Biochemist: The site on FixK, a nitrogen fixation regulation protein from Acetobacteraceae, mixes greasy helical surface with charged side chains and loops. How does a small binder cover the hydrocarbon without leaving polar groups short of partners?

Structural biologist: We can follow a 72-residue minibinder through a series of mutations. Every structure here is computed, and every gain, loss or tie is an estimate rather than a measurement.

Biochemist: The target sequence is: MARLAQYSHRLSVAPGKTFIQEGEAATDFYIVTAGHTKIFTLMPDGRRQITGFGQSGDFLGLASGATYAFSAEALGPLSLCRFSRTGLGLLRREFPELELRLMEEASRELVQAQRRMLLLGRKTARERLASFLLEQHHLSPTKEIVIHLPMSRTGIADYLGLTIETVSRTLNALQREMMITITQVTQITLLNLPALEHLARGG

The starting binder is: MTLEEILDKYGLTEEQKEQFIKEYSSRLGVLFALFEFSGSKEDVLEKFKKFLDPEQMEILSAVLEYFKKKMQ

Predicted starting complex, target first:
């Protein structure tokens, strides 16, 4: 609709450039129109933690207080529509499609929060690792069975609430069971996705 | 149920509850507050019934209450 376009500014972002910076004033939100982005936060120790990826149709910067709670960086050539957050109330009234998309995004965030609670509170080490590997697979732009793990074993253990020893033992057990193969420290091949999916659900 | 009670029900340790609250409660609270158009928590809950199951709706209610207290 021409009126929606009047409230947006087209923006092109070069590969590798950060267009949302954690801690800066959150004056805008964005819709990805083409390309991909990675979303990350800083850990207390200064390490970067990837919390998600964005692609065409995704909203970025909407769920923020006075400042952004995360950073976003272009993975390749990226096209965005930029909107002022102060005008959001009017846009929601004028464009019912925007309201539906916001409700879908909010719902996805809550479902992810629930999955995190289940992982941390109810899942065994085997179930947590299966869930984690599947998460990394689904976050990959290519959805290949060879997944990259940009974090260390210590980071995985911290994230999953396990010791390094337990992570190592459990990964080795999954490999012996032919569910995965560990090709390098940062590279794991998912040999049996249906079995991993069953295990992740608490099977 | 309060958010803390829900986290206890899921079996989270105190450290895990703190981490979860840090990572999610502010984000979710702010995100859902965008749908609180001077209306009530009940108005927000009604809007999301078709997207969420009953357990997820309990979580949403607890997050809205937690964030509302934090904003005061």
């Amino acid at each position: 609709m021409a009126r929606l376009a009047q409230y947006s500014h087209r923006l092109s972002v070069a590969p590798g450039k950060t267009f949302i910076q954690e801690g800066e004033a959150a004056t805008d939100f964005y819709i990805v129109t083409a390309g991909h982005t990675k979303i990350f936060t800083l850990m207390p120790d200064g390490r970067r933690q990837i919390t998600g990826f964005g692609q065409s149709g995704d909203f970025l910067g909407l769920a923020s207080g006075a400042t952004y709670a995360f950073s976003a960086e272009a993975l390749g050539p990226l096209s965005l529509c930029r909107f002022s957050r102060t005008g959001l109330g009017l846009l929601r009234r004028e464009f019912p499609e925007l309201e539906l998309r916001l409700m879908e995004e909010a719902s996805r965030e809550l479902v992810q929060a629930q999955r995190r609670m289940l992982l941390l509170g109810r899942k065994t080490a085997r179930e947590r690792l299966a869930s984690f590997l599947l998460e990394q697979h689904h976050l990959s732009p290519t959805k290949e069975i060879v997944i990259h793990l940009p974090m260390s074993r210590t980071g995985i253990a911290d994230y999953l609430g396990l010791t390094i020893e337990t992570v190592s033992r459990t990964l080795n057990a999954l490999q012996r069971e032919m569910m995965i193969t560990i090709t390098q420290v940062t590279q794991i091949t998912l040999l049996n996705l249906p079995a991993l999916e069953h295990l992740a659900r608490g099977g | 149920m309060t958010l803390e009670e829900i986290l206890d029900k899921y079996g989270l340790t105190e450290e895990q509850k703190e981490q979860f609250i840090k990572e999610y409660s502010s984000r979710l609270g702010v995100l859902f507050a965008l749908f609180e158009f001077s209306g009530s928590k009940e108005d927000v809950l009604e809007k999301f019934k078709k997207f969420l199951d009953p357990e997820q709706m309990e979580i949403l209610s607890a997050v809205l209450e937690y964030f509302k207290k934090k904003m005061q």

The first trial changes binder Phe35 to Leu. What happens?

Structural biologist: The modelled interface deteriorates, so Phe35 stays. Neither side chain, in helix 3, has a steady target contact. Nearby, binder Leu28 loses target Glu109 and binder Leu31 loses target Ala106, although other contacts form. The ring may support the binder's own shape, making the effect indirect.

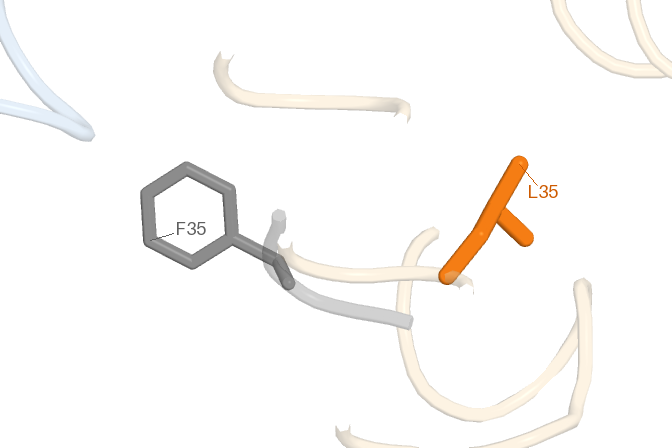
Phe35 to Leu, with the old binder laid onto the new pose and no target residue close enough to draw; close-ups show old side chains in gray, new ones in orange and target residues in blue. Each close-up shows one of several predicted models, with close polar atoms joined by dashes; the text goes by what most predictions agree on, which may be fewer bonds.

Biochemist: What about Tyr10 to Phe together with Arg27 to Glu?

Structural biologist: The pair ties with the running best, still the starting design, and is dropped. In helix 1, Phe10 keeps the tyrosine's packing against target Met117 and Leu118 but lacks the hydroxyl that bonded to target Gln114. Binder Glu55 picks up that partner, perhaps compensating. Position 27, in helix 2, only grazes the target with either charge.

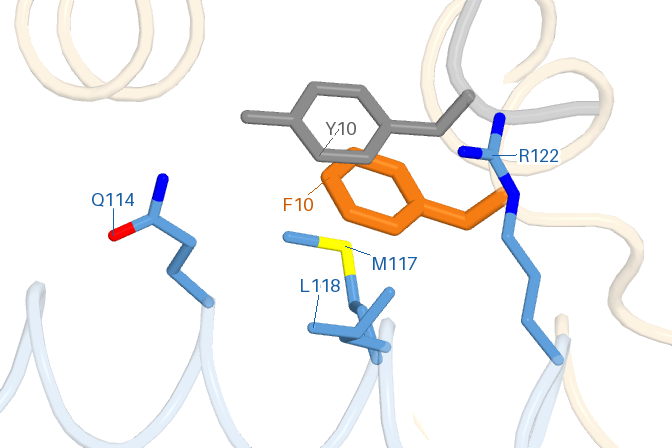
Tyr10 to Phe, with target Gln114, Met117, Leu118 and Arg122.

Biochemist: And Leu52 to Ile?

Structural biologist: That is expected to reduce affinity, and leucine stays. From the loop after helix 4, Leu52 rests against target Ser107 and Leu110, whereas isoleucine keeps only Ser107. The two are similarly greasy, so branching next to the backbone may be an awkward shape here.

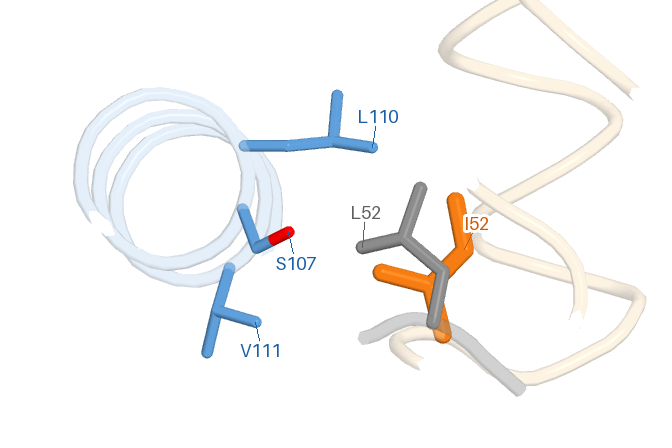
Leu52 to Ile, with target Ser107, Leu110 and Val111.

Biochemist: How does Gln16 to Glu fare?

Structural biologist: The modelled interface holds level, and the mutation is not kept. Gln16, in helix 2, hydrogen-bonds to the backbone of target Leu120, while glutamate merely brushes Leu120 and Gly121. Either that bond is worth little, or new contacts from binder Leu12 and Tyr24 offset it.

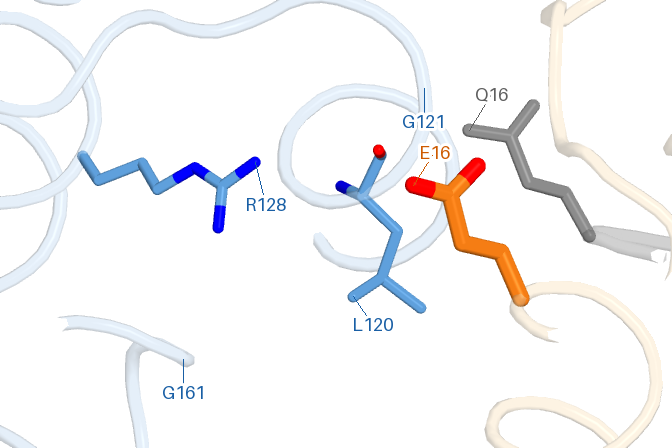
Gln16 to Glu, with target Leu120, Gly121, Arg128 and Gly161.

Biochemist: What does Glu55 to Met do?

Structural biologist: Predicted affinity is about the same, so Glu55 remains. Both side chains hardly reach target Gln114 from helix 5. Trading charge for a nonpolar chain probably matters little when there is so little surface to bury.

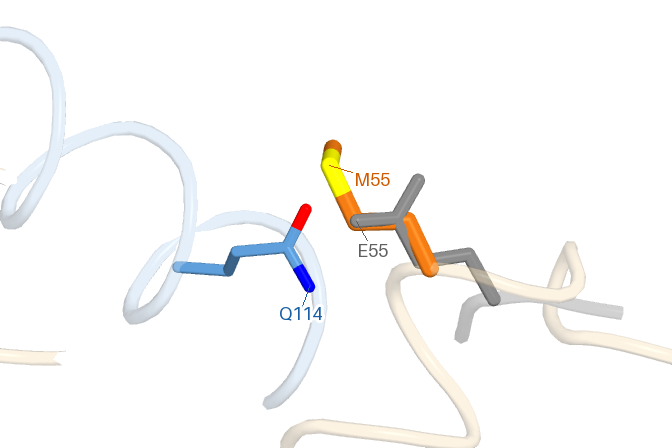
Glu55 to Met, with target Gln114.

Biochemist: Next is Phe20 to Tyr.

Structural biologist: It is inferior by the score and is discarded. Phe20, in helix 2, lies against target Ala113, Arg116 and Met117. Tyrosine keeps these and adds a hydrogen bond to the Ala113 backbone, but binder Leu31 and Leu52 lose their contacts with target Ala106 and Ser107. Accommodating the hydroxyl may disturb the fit along the target helix, so an extra hydrogen bond need not be a net gain.

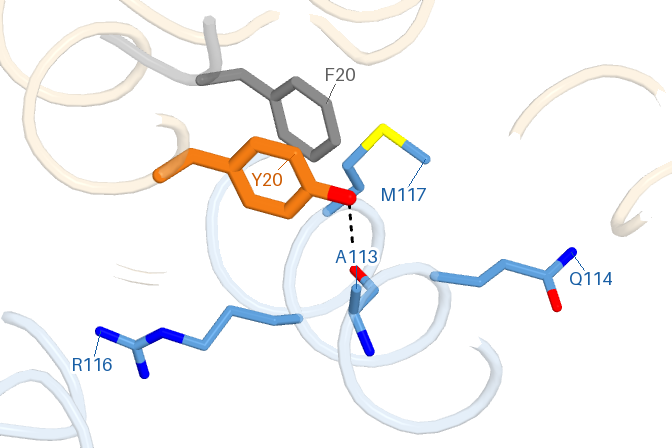
Phe20 to Tyr, with target Ala113, Gln114, Arg116 and Met117.

Biochemist: And Tyr10 to Met?

Structural biologist: It comes out even with the running best, which stands. Methionine gives up the bond to target Gln114, still covers Met117 and Leu118, and reaches Arg122. The binder also shifts, and its Tyr24 now bonds to Gln114. Taken with the phenylalanine variant, this suggests that nonpolar coverage matters more at position 10 than the hydroxyl.

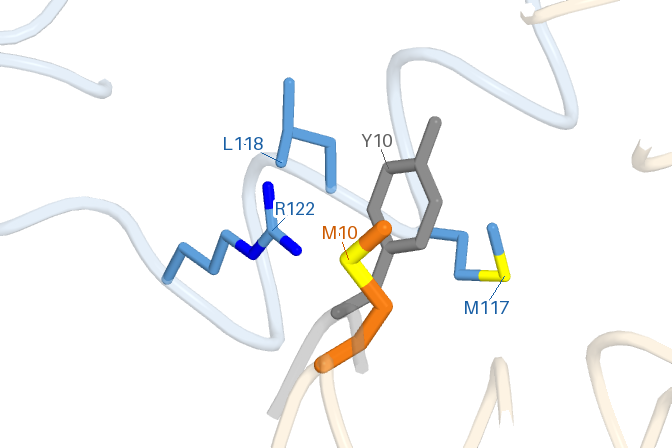
Tyr10 to Met, with the old binder laid onto the new pose, beside target Met117, Leu118 and Arg122.

Biochemist: What follows from Phe51 to Asn with Leu52 to Gln?

Structural biologist: There is no appreciable change in the score, and neither is adopted. Phe51, in helix 4, covered target Leu100, Met103 and Ser107, while asparagine has no steady contact. Gln52 leaves Ser107 and Leu110 and only skims Val111 and Gln114. However, the binder repositions, and its Glu15 gains target Met43 and a salt bridge to target Arg47. That may compensate, so the tie doesn't show that the lost packing was worthless.

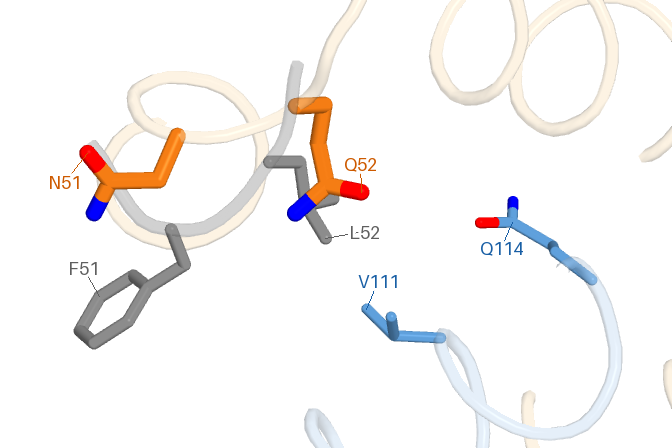
Leu52 to Gln and Phe51 to Asn, with the old binder laid onto the new pose, beside target Val111 and Gln114.

Biochemist: How about Gln16 to Leu with Gly29 to Asp?

Structural biologist: The modelled interface improves, and both mutations enter the running best. Leu16 loses the bond to target Leu120 and scarcely touches it. Gly29, at the start of helix 3, had no steady contact, but Asp29 nestles against the target loop of Gly61, Leu62 and Ala63 and hydrogen-bonds to its backbone. The backbone of Asp29 also bonds to target Glu109, and binder Ala33 gains target Leu62.

A carboxylate suits a loop's exposed amide NH groups, so this is a plausible source of the gain. Still, the mutations arrive together, and neither can be credited alone.

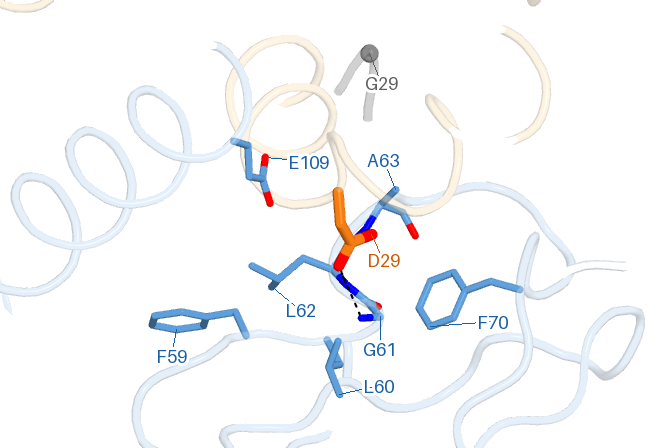
Gly29 to Asp, with the old binder laid onto the new pose, among target residues including Gly61, Leu62, Ala63 and Glu109.

Biochemist: On that background, what does Glu36 to Trp do?

Structural biologist: The score hardly moves, and glutamate stays. Glu36, in helix 3, lightly touches target Ala63, Ser64 and Gly65, while tryptophan finds no steady partner. A large ring presumably offers little without a surface to lie on.

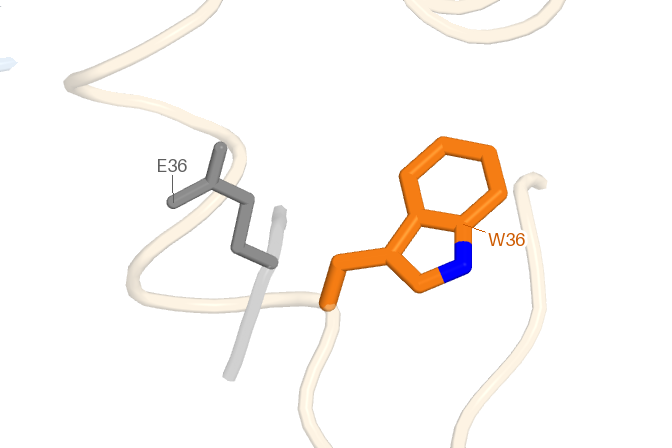
Glu36 to Trp, with the old binder laid onto the new pose and no target residue close enough to draw.

Biochemist: And Leu16 to His?

Structural biologist: Expected affinity is essentially unchanged, so Leu16 is retained. Where leucine only grazed target Leu120, histidine touches target Gly161 and hydrogen-bonds to its backbone. Meanwhile, binder Lys22 loses its salt bridge to target Glu22. Gains and losses may cancel, and position 16 appears tolerant of quite different chemistry.

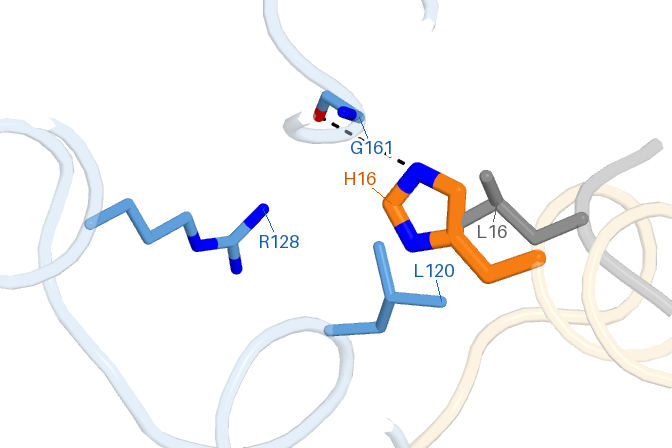
Leu16 to His, with target Leu120, Arg128 and Gly161.

Biochemist: What happens with Ser26 to Gly?

Structural biologist: The design is superior by the score and becomes the running best. Ser26, late in helix 2, hydrogen-bonded to target Thr51 and pressed against target Phe70, whereas glycine only brushes Ala69 and Phe70. Those losses don't explain a gain. Farther away, though, binder Lys47 gains target Met103 and binder Phe51 gains target Leu100. Removing the side chain may relieve crowding or free the backbone, letting the binder settle better.

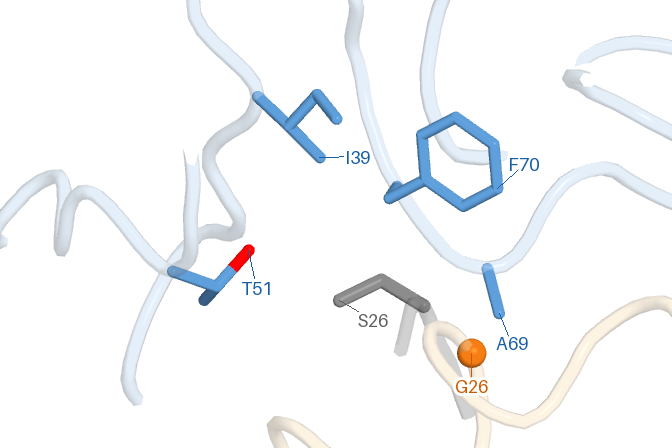
Ser26 to Gly, with target Ile39, Thr51, Ala69 and Phe70.

Biochemist: Now Phe37 to Leu with Glu46 to Asn?

Structural biologist: Together they are expected to reduce affinity, and both are set aside. Leu37, in helix 3, meets target Leu88 and Arg92 as phenylalanine did. Position 46, in helix 4, has no steady contact either way. Binder Asp29 loses its bonds to the backbone of target Gly61 and Leu62, which may contribute, but this trial cannot say which mutation is responsible.

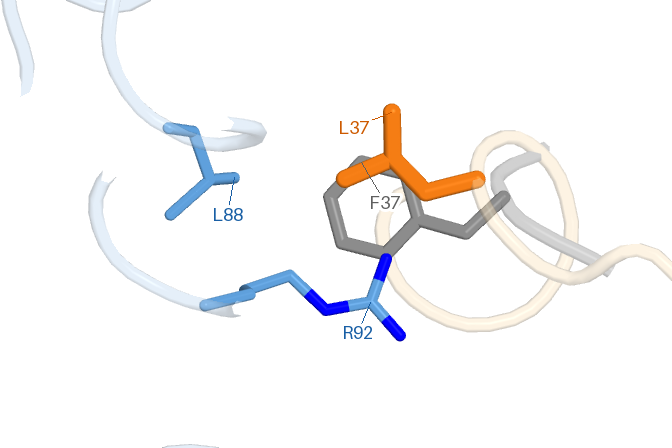
Phe37 to Leu, with target Leu88 and Arg92.

Biochemist: And Ala33 to Val with Leu52 to Phe?

Structural biologist: The modelled interface deteriorates, leaving the running best in place. Val33, in helix 3, keeps alanine's contact with target Leu62 and adds Leu88, while Phe52 keeps target Ser107 and Leu110. New salt bridges form, but binder Ile6, Lys22 and Arg27 lose packing against target Met117, Met43 and Thr51, respectively. Added bulk at either site might be nudging the binder out of place.

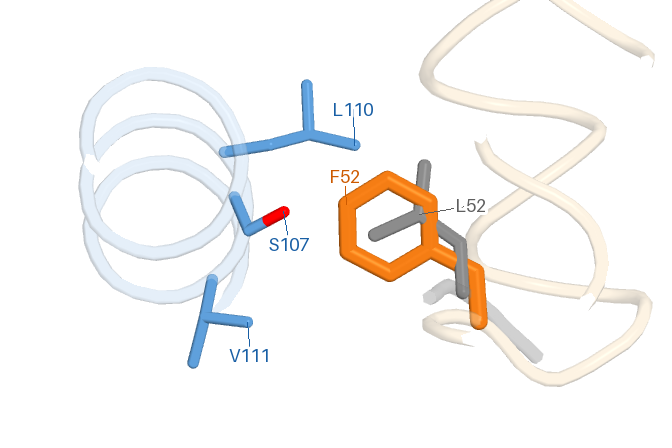
Leu52 to Phe, with target Ser107, Leu110 and Val111.

Biochemist: What does Leu52 to Phe do alone?

Structural biologist: It scores on a par with the running best and is not carried forward. The ring covers target Ser107 and Leu110, just as leucine does. This points to Val33, alone or in combination, as the previous trial's problem. Beside the target loop, the smaller alanine may simply fit better.

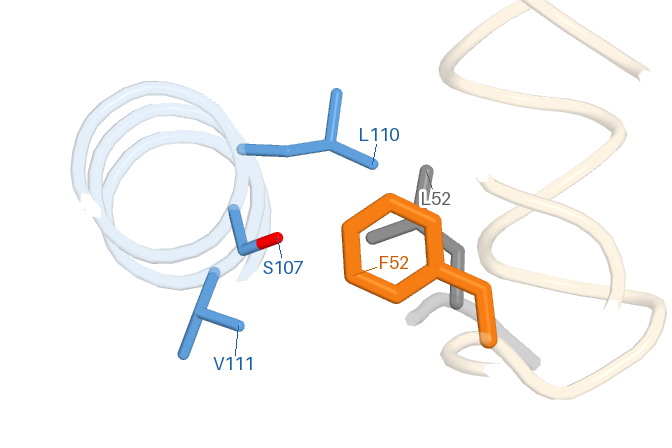
Leu52 to Phe as a single mutation, with target Ser107, Leu110 and Val111.

Biochemist: And Phe37 to Leu alone?

Structural biologist: That is inferior by the score, so Phe37 stays. Target Leu88 and Arg92 remain its partners, though binder Ile6 loses target Met117, and binder Gln19 and Lys22 lose target Met43. This mutation is thus unfavorable even without Glu46 to Asn. A flat aromatic face may suit the leucine and arginine better than a smaller branched chain does.

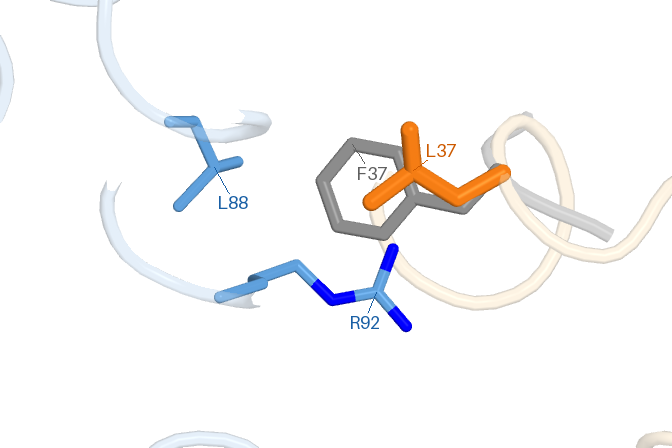
Phe37 to Leu as a single mutation, with target Leu88 and Arg92.

Biochemist: Which design is best overall?

Structural biologist: The one carrying Gln16 to Leu, Ser26 to Gly and Gly29 to Asp. It is far superior to the start by the score, and its interface is predicted with confidence.

Its sequence is: MTLEEILDKYGLTEELKEQFIKEYSGRLDVLFALFEFSGSKEDVLEKFKKFLDPEQMEILSAVLEYFKKKMQ

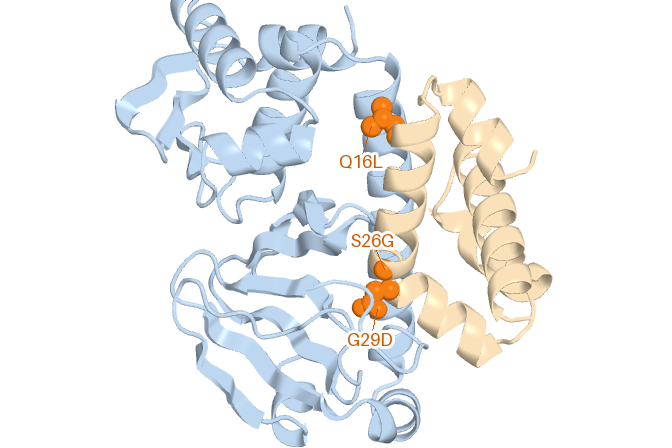
The whole final complex, with the target in pale blue, the binder in pale orange and side chains that differ from the start as orange spheres.

Biochemist: So what does this target want from a binder?

Structural biologist: The predictions favor nonpolar coverage of its helical surface. Binder Tyr10 and Phe20, with surrounding aliphatic residues, cover target Met117. Binder Phe48 and Phe51 cover target Met103, and binder Leu52 and Leu60 meet target Leu110. Polar partners accompany this packing, with binder Glu23 paired to target Arg116 and binder Gln56 to target Gln114.

They also favor a close approach to the target's Gly61 to Ala63 loop. The best design has an aspartate at binder position 29 bonding to that backbone, glycine at 26 and a small alanine at 33, while the backbone at the start of helix 3 engages target Glu109. Phenylalanine is preferred at binder position 37, against target Leu88 and Arg92, and at 35, despite no steady contact there.

Binder positions 10, 16, 36 and 55 look more forgiving. The changes to avoid, on these predictions, are a hydroxyl on the ring at 20, isoleucine at 52, leucine at 35 or 37, and probably valine at 33.